This site poses a problem of mixed chemistry. The target, a DUF2092 domain-containing protein from Natrialbaceae, presents helices and strands where nonpolar side chains lie among both positive and negative charges. A 93-residue minibinder has to cover the greasy parts while leaving charged groups with partners or water. All structures and outcomes here come from computation, and none was measured in a laboratory.

Target sequence: MIAGQLALLAEAAADPLENHHDQTGRALEVEETQTYLGDDLTIQSGMVAGEVPQEEERVLLDGHEIETETRNVTRRVASEWVADVDGEGWILAEQTHTSGLEHEPDWPFNDFSRFAGPEIAPVQLKPWEFVRNQRDADRTWTVEMVTQESNLDDTTIEWGNGALKSKATDADVGVALTTFWRDTHVRLVIYSSGYLAIWEPAEMEPELLGRFIHEEIVPIATFDDDADVEEDEGAEQTTLEDSGAEA

Starting binder: SEKRAEEVVQIFLDRMRDKQKKTIKENGKLTSKDFLDILKETVMEMIKSLNQEDLDYFLDFLIDVDMGMLINMLDLEVVKDENGEVIFKFKNQ

A model of the two together, with the target as the first chain:
């Protein structure tokens, strides 16, 4: 399964990404770069590593009592990525490799901004626009499932009609479908939060994945105007650990 | 046309209401799970049954609509039952 969170660059980078390592153990590694001059496309892939805070509980024996202590530690995490930073300006950050870590919604994009320089913003995807694009391309496609998440809580009830504009618009819509793209049978889910997962094929070469994202996903992406406060929304929905737990 | 687009949306809303009324009659209430299950079922029925032009109108609607707009278009109000769980009622009888 290929699973990841999409982000857009506010402005395309002037140059493709380069390797970067610092002495604090943060790194961006570019494993592959492929340029397609006819399509104005440079697809890169690799790994990003960084550090995130985590709370750790310890059990202490003080002669006469059993005590627990909570302390902050730093855990190193890594994520795979695929990107076209100097063309359309996008990054797909794949599942975070870590254990025992609390949710860290934006960690790979924070490290990208540090190394790459361009400002990175989370996106909204339009799953129904993706479906329309499959129809308009005259492909064989089928919607398999629709999911809808909604924050129907006490604040939603109090705001009645007024809250419809502020709270109900945060609902995450997921559409699972199959389509044929470039003679490839693709089975995927697309979430309005910018998360996507591909079950078939279970693996793609970075070139093919990058082309799929460029041709089919980026056109349905828009900047998420509410995502500049990612602790409010992105923390619960955009962590790759939470969405990629199947791996 | 714009008139046809409105007709397609009205067909969807009518199907939603019919299923919601049936669920209320059978179960005594319309829960959040019931609402979401009816939404999924009705969307899938529309996608499978519409011709290409009407499907395009329906997909345009789905692109723009959110949960709060849909609740309002269906004349539903969100309330809590005796256990504090979210349920839906029609605003007018």
């Amino acid at each position: 399964m290929i699973a990841g969170q999409l982000a857009l660059l506010a402005e395309a980078a002037a140059d493709p990404l380069e390797n970067h390592h610092d002495q604090t153990g943060r790194a961006l590694e570019v494993e592959e770069t492929q340029t397609y001059l006819g399509d104005d496309l440079t697809i890169q892939s690799g790994m990003v590593a960084g550090e995130v805070p985590q709370e750790e509980e310890r059990v202490l024996l003080d002669g006469h009592e059993i005590e627990t202590e909570t302390r902050n530690v730093t855990r190193r995490v890594a994520s795979e990525w695929v990107a076209d930073v100097d063309g359309e300006g996008w990054i797909l950050a794949e599942q975070t490799h870590t254990s025992g870590l609390e949710h860290e919604p934006d960690w790979p994009f924070n490290d990208f901004s540090r190394f790459a320089g361009p400002e990175i913003a989370p996106v909204q995807l339009k799953p129904w626009e993706f479906v329309r694009n499959q129809r308009d391309a005259d492909r064989t496609w089928t919607v398999e499932m629709v999911t809808q998440e909604s924050n129907l809580d006490d604040t939603t009830i109090e705001w009645g009609n007024g809250a419809l504009k502020s709270k109900a618009t945060d609902a995450d819509v997921g559409v699972a479908l199959t389509t044929f793209w470039r003679d490839t049978h693709v089975r995927l889910v697309i979430y309005s939060s910018g998360y996507l997962a591909i079950w078939e094929p279970a693996e793609m070469e970075p070139e093919l994945l990058g082309r799929f994202i460029h041709e089919e996903i980026v056109p349905i992406a828009t900047f998420d105007d509410d995502a500049d406060v990612e602790e409010d929304e992105g923390a619960e929905q955009t962590t790759l650990e939470d969405s990629g737990a199947e791996a | 046309s714009e008139k046809r687009a409105e007709e397609v949306v009205q067909i969807f809303l009518d199907r939603m209401r019919d299923k919601q009324k049936k669920t209320i009659k059978e179960n005594g209430k319309l829960t959040s799970k019931d609402f979401l299950d009816i939404l999924k079922e009705t969307v899938m029925e529309m996608i499978k049954s519409l011709n290409q032009e009407d499907l395009d109108y329906f997909l345009d609607f789905l692109i723009d609509v959110d949960m709060g707009m849909l609740i309002n278009m269906l004349d539903l109000e969100v309330v809590k039952d005796e256990n504090g769980e979210v349920i839906f009622k029609f605003k007018n009888q």

At the start, binder helices 2 and 3 meet around the target's Trp128, and acids on helix 3 pair with the target's Arg132 and Arg135. Each mutant is made from, and compared with, the best design so far, called the template. Mutations are always in the binder.

## Mutant 1: position 52

What does glutamate in place of Gln52, in helix 3, do?

Prediction: Binding is weaker. Gln52 rests against the target's Arg135 and shares a backbone hydrogen bond with it. An acid might seem suited to that arginine, but the mutant has no reliable placement, possibly because the target's Asp136 is also nearby.

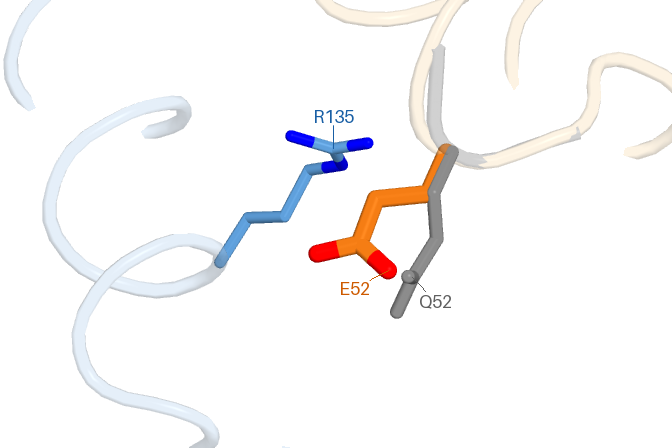
Glutamate in place of Gln52, overlaid on the template's pose by Arg135, with the old side chain gray, the new one orange and target residues blue. Dashes in these pictures mark polar contacts in a single prediction; the text counts only contacts that most of the models share.

## Mutant 2: position 62

Does isoleucine in place of Leu62, also in helix 3, matter?

Prediction: It weakens binding. Leu62 lies against the target's Trp128, while the mutant's position is uncertain. Isoleucine is the same size but branches nearer the backbone, which may suit the helix or the ring less well.

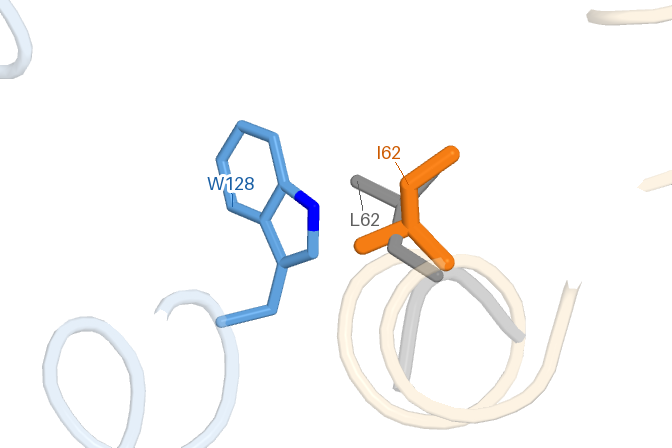
Isoleucine in place of Leu62, overlaid on the template's pose beside the target's Trp128.

## Mutant 3: positions 59 and 67

What follows from tryptophan in place of Leu59 and valine in place of Met67?

Prediction: The pair binds more weakly, with no dependable pose. Leu59, in helix 3, packs against the target's Val131 and Arg132, whereas Met67, in helix 4, only grazes the target. Crowding by tryptophan is plausible, but neither mutation is tested alone.

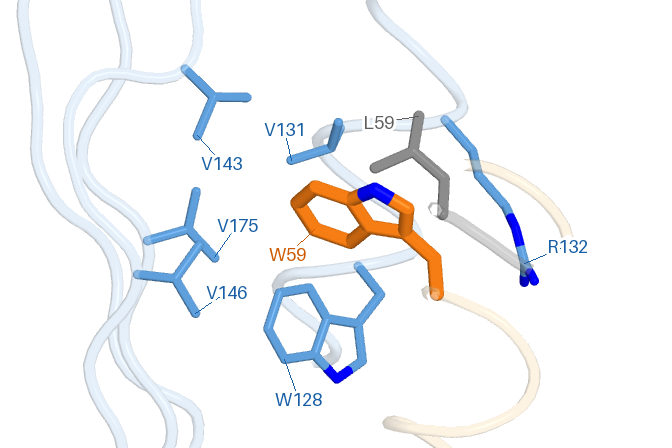
Tryptophan in place of Leu59, with target residues including Trp128, Val131 and Arg132.

## Mutant 4: position 66

How does valine in place of Asp66, in the loop after helix 3, fare?

Prediction: Weaker binding results. Asp66 touches the target's Thr169, and the mutant cannot be placed with confidence. That contact explains little, although aspartate may help shape the loop.

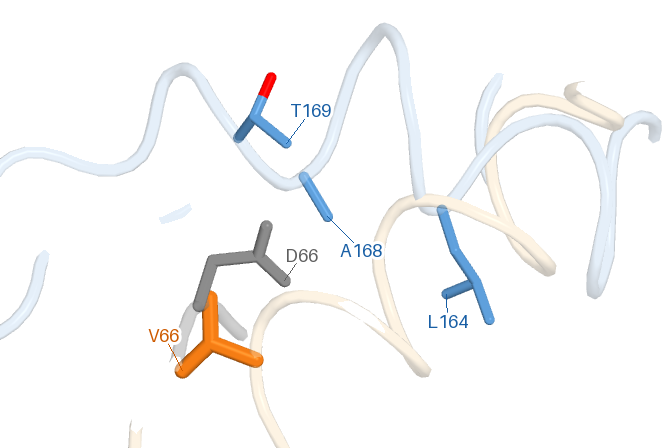
Valine in place of Asp66, overlaid on the template's pose near the target's Leu164, Ala168 and Thr169.

## Mutant 5: positions 66 and 80

What about serine in place of Asp66, with histidine in place of Lys80?

Prediction: Binding weakens, and the docking is uncertain. In the template, Asp66 meets the target's Thr169 and Lys80, in strand 1, meets its Ile157. Serine stays small and polar but drops the charge, and histidine shortens the reach. Either could be responsible.

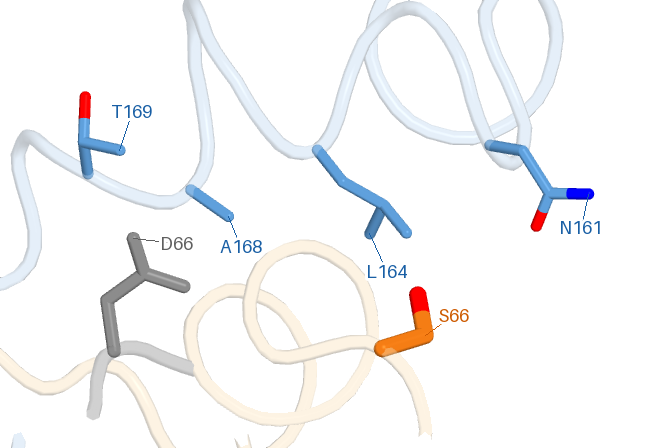
Serine in place of Asp66, overlaid on the template's pose near the target's Asn161, Leu164, Ala168 and Thr169.

## Mutant 6: positions 52 and 88

What happens when glutamate in place of Gln52 comes with leucine in place of Phe88?

Prediction: Binding is about unchanged, so the template stays. In a different pose, Glu52 lacks glutamine's contacts with the target's Arg135 and sits near the like charge of Asp136. Position 88, in strand 2, has no steady contact before or after, leaving it unclear why this pair fares better than glutamate alone.

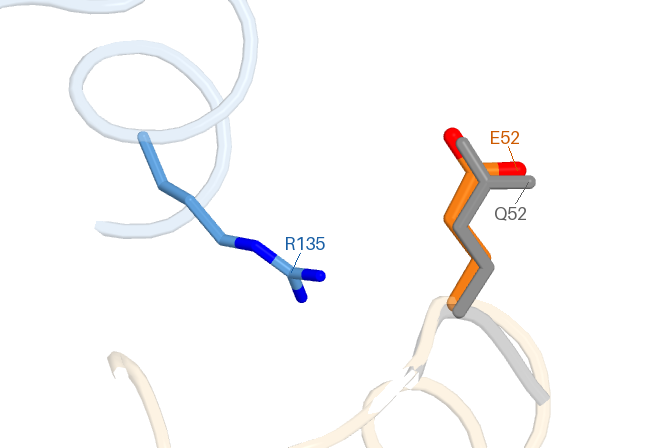
Glutamate in place of Gln52 by the target's Arg135, with the template overlaid on the new pose.

## Mutant 7: position 56

What is the effect of methionine in place of Asp56, in helix 3?

Prediction: The mutant binds more weakly and finds no settled pose. Asp56 forms a salt bridge with the target's Arg135. Methionine cannot, and that loss probably outweighs any relief from repulsion by the target's Asp136.

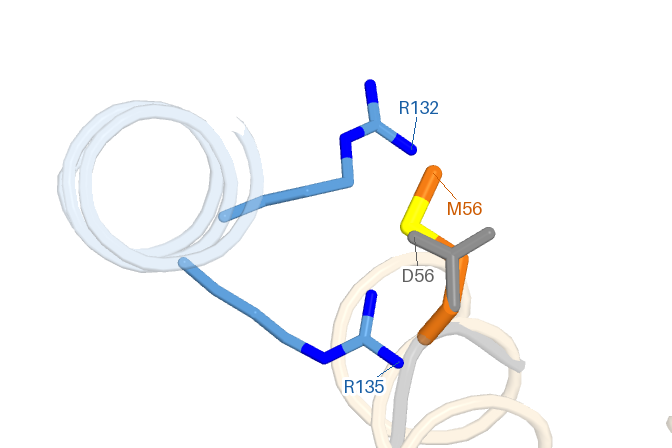
Methionine in place of Asp56, overlaid on the template's pose near the target's Arg132 and Arg135.

## Mutant 8: position 62

How does phenylalanine in place of Leu62 compare?

Prediction: Binding is weaker. A ring could in principle stack on the target's Trp128, where leucine packs, but no trustworthy arrangement emerges. With isoleucine also weaker, the spot seems to prefer leucine's particular shape.

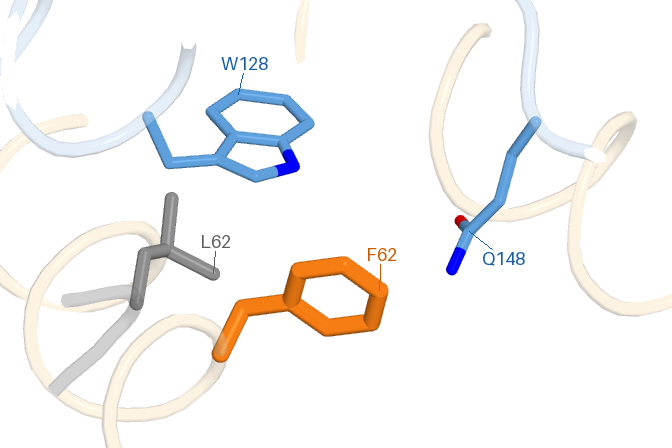
Phenylalanine in place of Leu62, with the target's Trp128 and Gln148.

## Mutant 9: position 48

What comes of asparagine in place of Lys48, in helix 2?

Prediction: Binding is stronger, and this mutant becomes the template. Lys48 has no lasting contact, whereas Asn48 packs against the target's Val143 and hydrogen-bonds to its backbone. A short amide is well suited to a strand's exposed backbone. The pose shifts, and the binder's Asp56 gains a salt bridge to Arg132, which may also help.

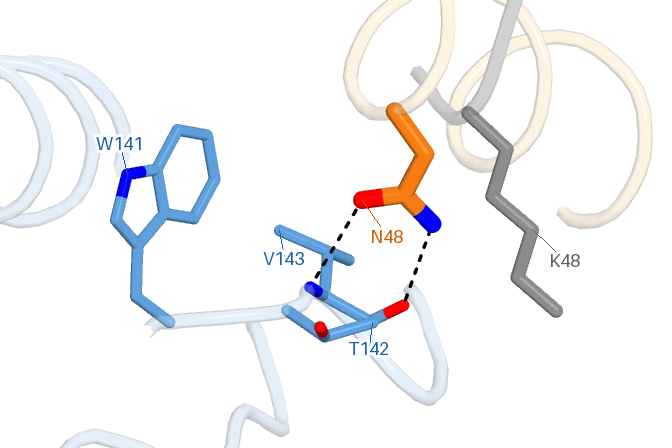
Asparagine in place of Lys48, with the target's Trp141, Thr142 and Val143.

## Mutant 10: positions 40 and 56

What do arginine in place of Lys40 and glutamate in place of Asp56 do together?

Prediction: They give much stronger binding, and both are carried forward. Lys40, in helix 2, lies on the target's Val146 and Thr147. Arg40 instead packs against Met145 and hydrogen-bonds to Thr147, using both its long stem and its polar tip. Glu56 keeps the salt bridge to Arg135 but not the one to Arg132.

As the pose shifts, the binder's Leu39 and Val43 reach Met145 and its Leu36 reaches Thr147, while Asn48 loses its hydrogen bond. Better seating of helix 2 may explain the gain, but the credit cannot be divided between the mutations.

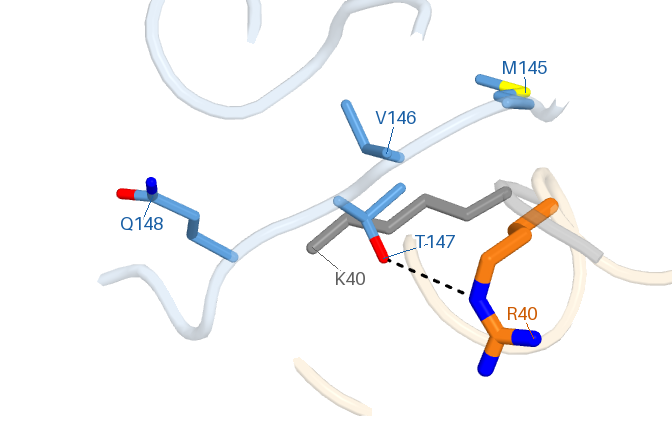
Arginine in place of Lys40, with the target's Met145, Val146, Thr147 and Gln148.

## Mutant 11: position 66

What does leucine in place of Asp66 do to this template?

Prediction: Binding falls sharply, and the pose becomes unreliable. Asp66 now only brushes the target's Asp170, so lost contacts hardly account for it. A role within the binder's loop remains possible.

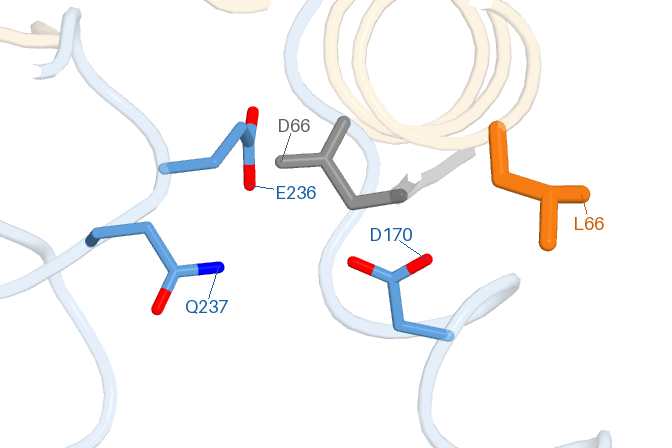
Leucine in place of Asp66, overlaid on the template's pose near the target's Asp170, Glu236 and Gln237.

## Mutant 12: position 47

How does tyrosine in place of Ile47, in helix 2, turn out?

Prediction: Binding strengthens, making this the new template. Ile47 touches the target's Trp128. Tyr47 keeps that contact, extends to Val131, Arg135 and Val143, and hydrogen-bonds to Arg135. A ring tipped with a hydroxyl appears to suit this meeting of nonpolar and charged surface. The pose shifts, and the binder's Glu56 moves its salt bridge from Arg135 to Arg132, adding a backbone hydrogen bond there.

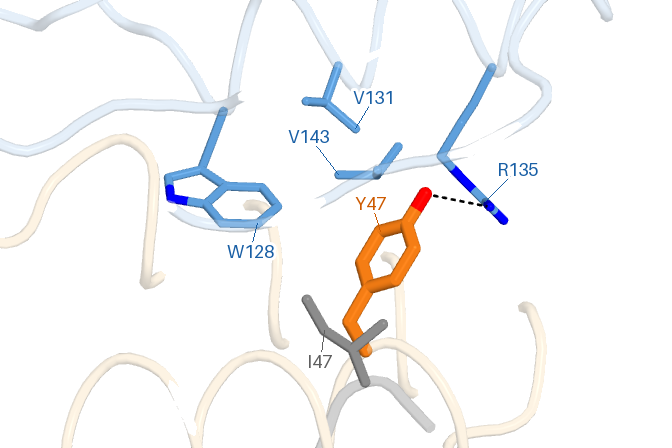
Tyrosine in place of Ile47, with the target's Trp128, Val131, Arg135 and Val143.

## Mutant 13: positions 40 and 88

What results from leucine in place of Arg40 and tyrosine in place of Phe88?

Prediction: Binding is far weaker, with no clear docking. Leucine cannot make Arg40's hydrogen bond to the target's Thr147. Tyrosine adds a hydroxyl where Phe88 now rests on the target's nonpolar Leu152. Either or both could be costly.

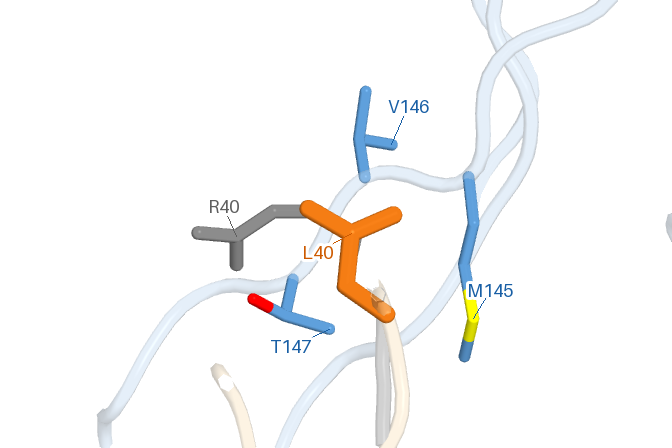
Leucine in place of Arg40, overlaid on the template's pose by the target's Met145, Val146 and Thr147.

## Mutant 14: position 43

What changes with methionine in place of Val43, in helix 2?

Prediction: The binder holds much more weakly. Val43 fits against the target's Trp128 and Met145, and the mutant has no convincing pose. The longer side chain probably lacks room.

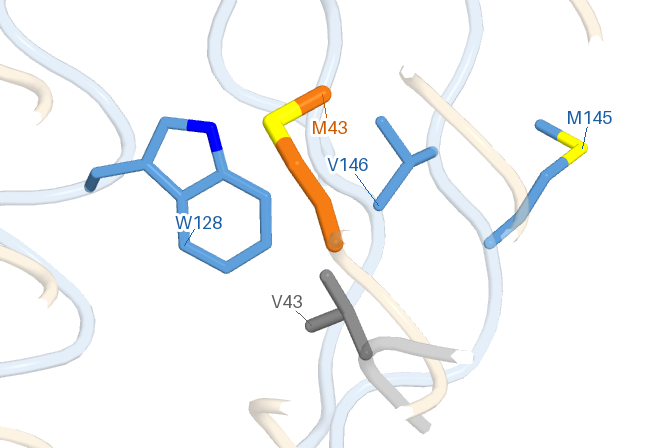
Methionine in place of Val43, with the target's Trp128, Met145 and Val146.

## Mutant 15: position 56

What difference does glutamine in place of Glu56 make?

Prediction: Binding is much weaker, and the placement is doubtful. Glutamine keeps nearly the same shape but cannot form Glu56's salt bridge to the target's Arg132. Together with the methionine result, this suggests that negative charge matters here, despite the target's nearby Asp136.

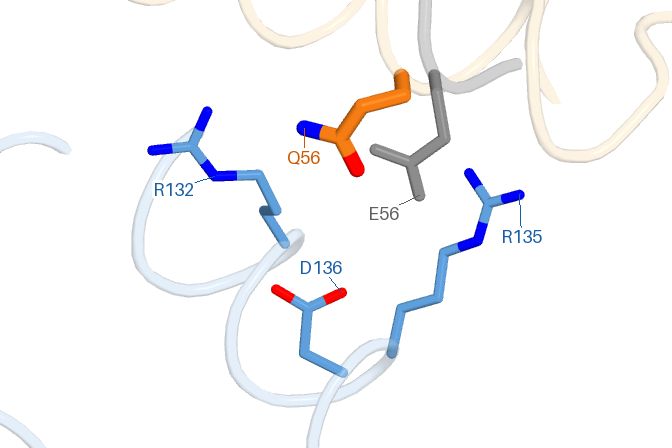
Glutamine in place of Glu56, with the target's Arg132, Arg135 and Asp136.

## Mutant 16: position 66

And methionine in place of Asp66?

Prediction: A large loss of binding follows, without a credible pose. Asp66 only skims the target's Lys165, which explains little. Every replacement tried removes its charge, so loop structure or longer-range attraction may be involved.

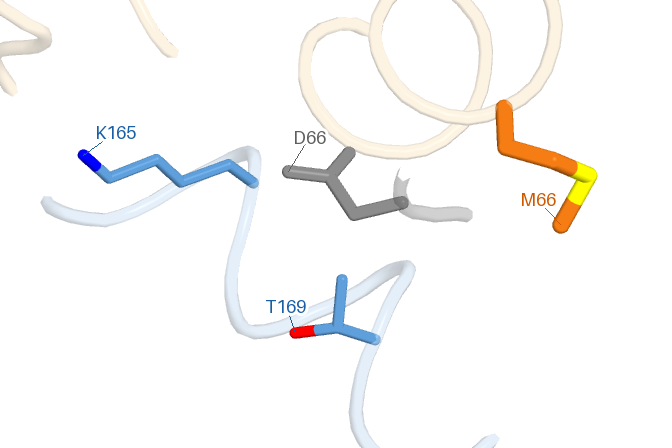
Methionine in place of Asp66, overlaid on the template's pose near the target's Lys165 and Thr169.

## Mutant 17: position 60

Where does glutamate in place of Asp60, in helix 3, lead?

Prediction: It leads to far weaker binding and an unresolved pose. Asp60 forms a salt bridge with the target's Arg132. Glutamate keeps the charge but adds a carbon, so the pairing seems to depend on reach.

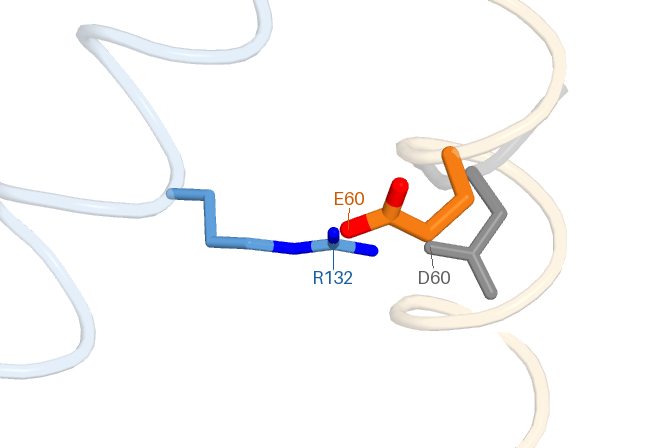
Glutamate in place of Asp60, overlaid on the template's pose beside the target's Arg132.

## The resulting design

Mutant 12 is the best overall, carrying Arg40, Tyr47, Asn48 and Glu56. Its predicted binding is much stronger than the starting binder's, and its interface is modelled with confidence.

Final binder: SEKRAEEVVQIFLDRMRDKQKKTIKENGKLTSKDFLDILRETVMEMYNSLNQEDLEYFLDFLIDVDMGMLINMLDLEVVKDENGEVIFKFKNQ

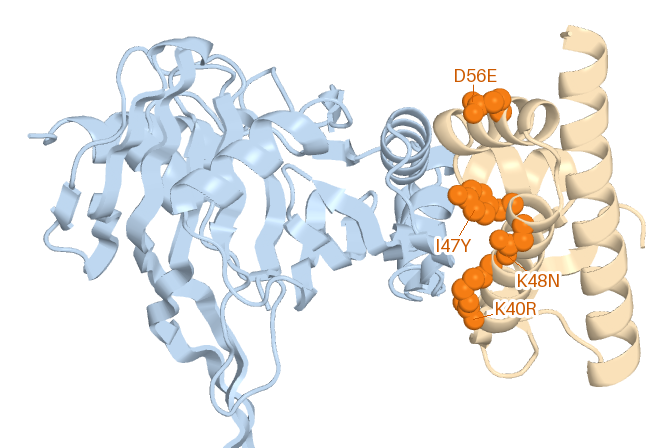
The whole final complex, with the target pale blue, the binder pale orange and side chains that differ from the start as orange spheres.

## What this target wants

The predictions favor closely fitted nonpolar side chains around the target's Trp128 and Met145, notably the binder's Val43 and Leu62. Leu39, Met44, Leu59 and Ile63 add to that packing, though none is changed alone. Binder strand residues Val78, Val86 and Phe88 cover a further patch around the target's Leu152 and Ile157.

At the polar border, the predictions favor tyrosine at binder position 47, reaching from Trp128 to Arg135, and acids at 56 and 60 facing Arg132, specifically aspartate at 60. Arginine at 40 bonds to the target's Thr147, though its benefit is seen only alongside Glu56. Asparagine at 48 helps when introduced, but its hydrogen bond does not persist.

The changes to avoid, on these predictions, are extra length at 43 or 60, isoleucine or phenylalanine at 62, and an uncharged residue at 56. Asp66 is also best kept, even though it has little direct contact with the target.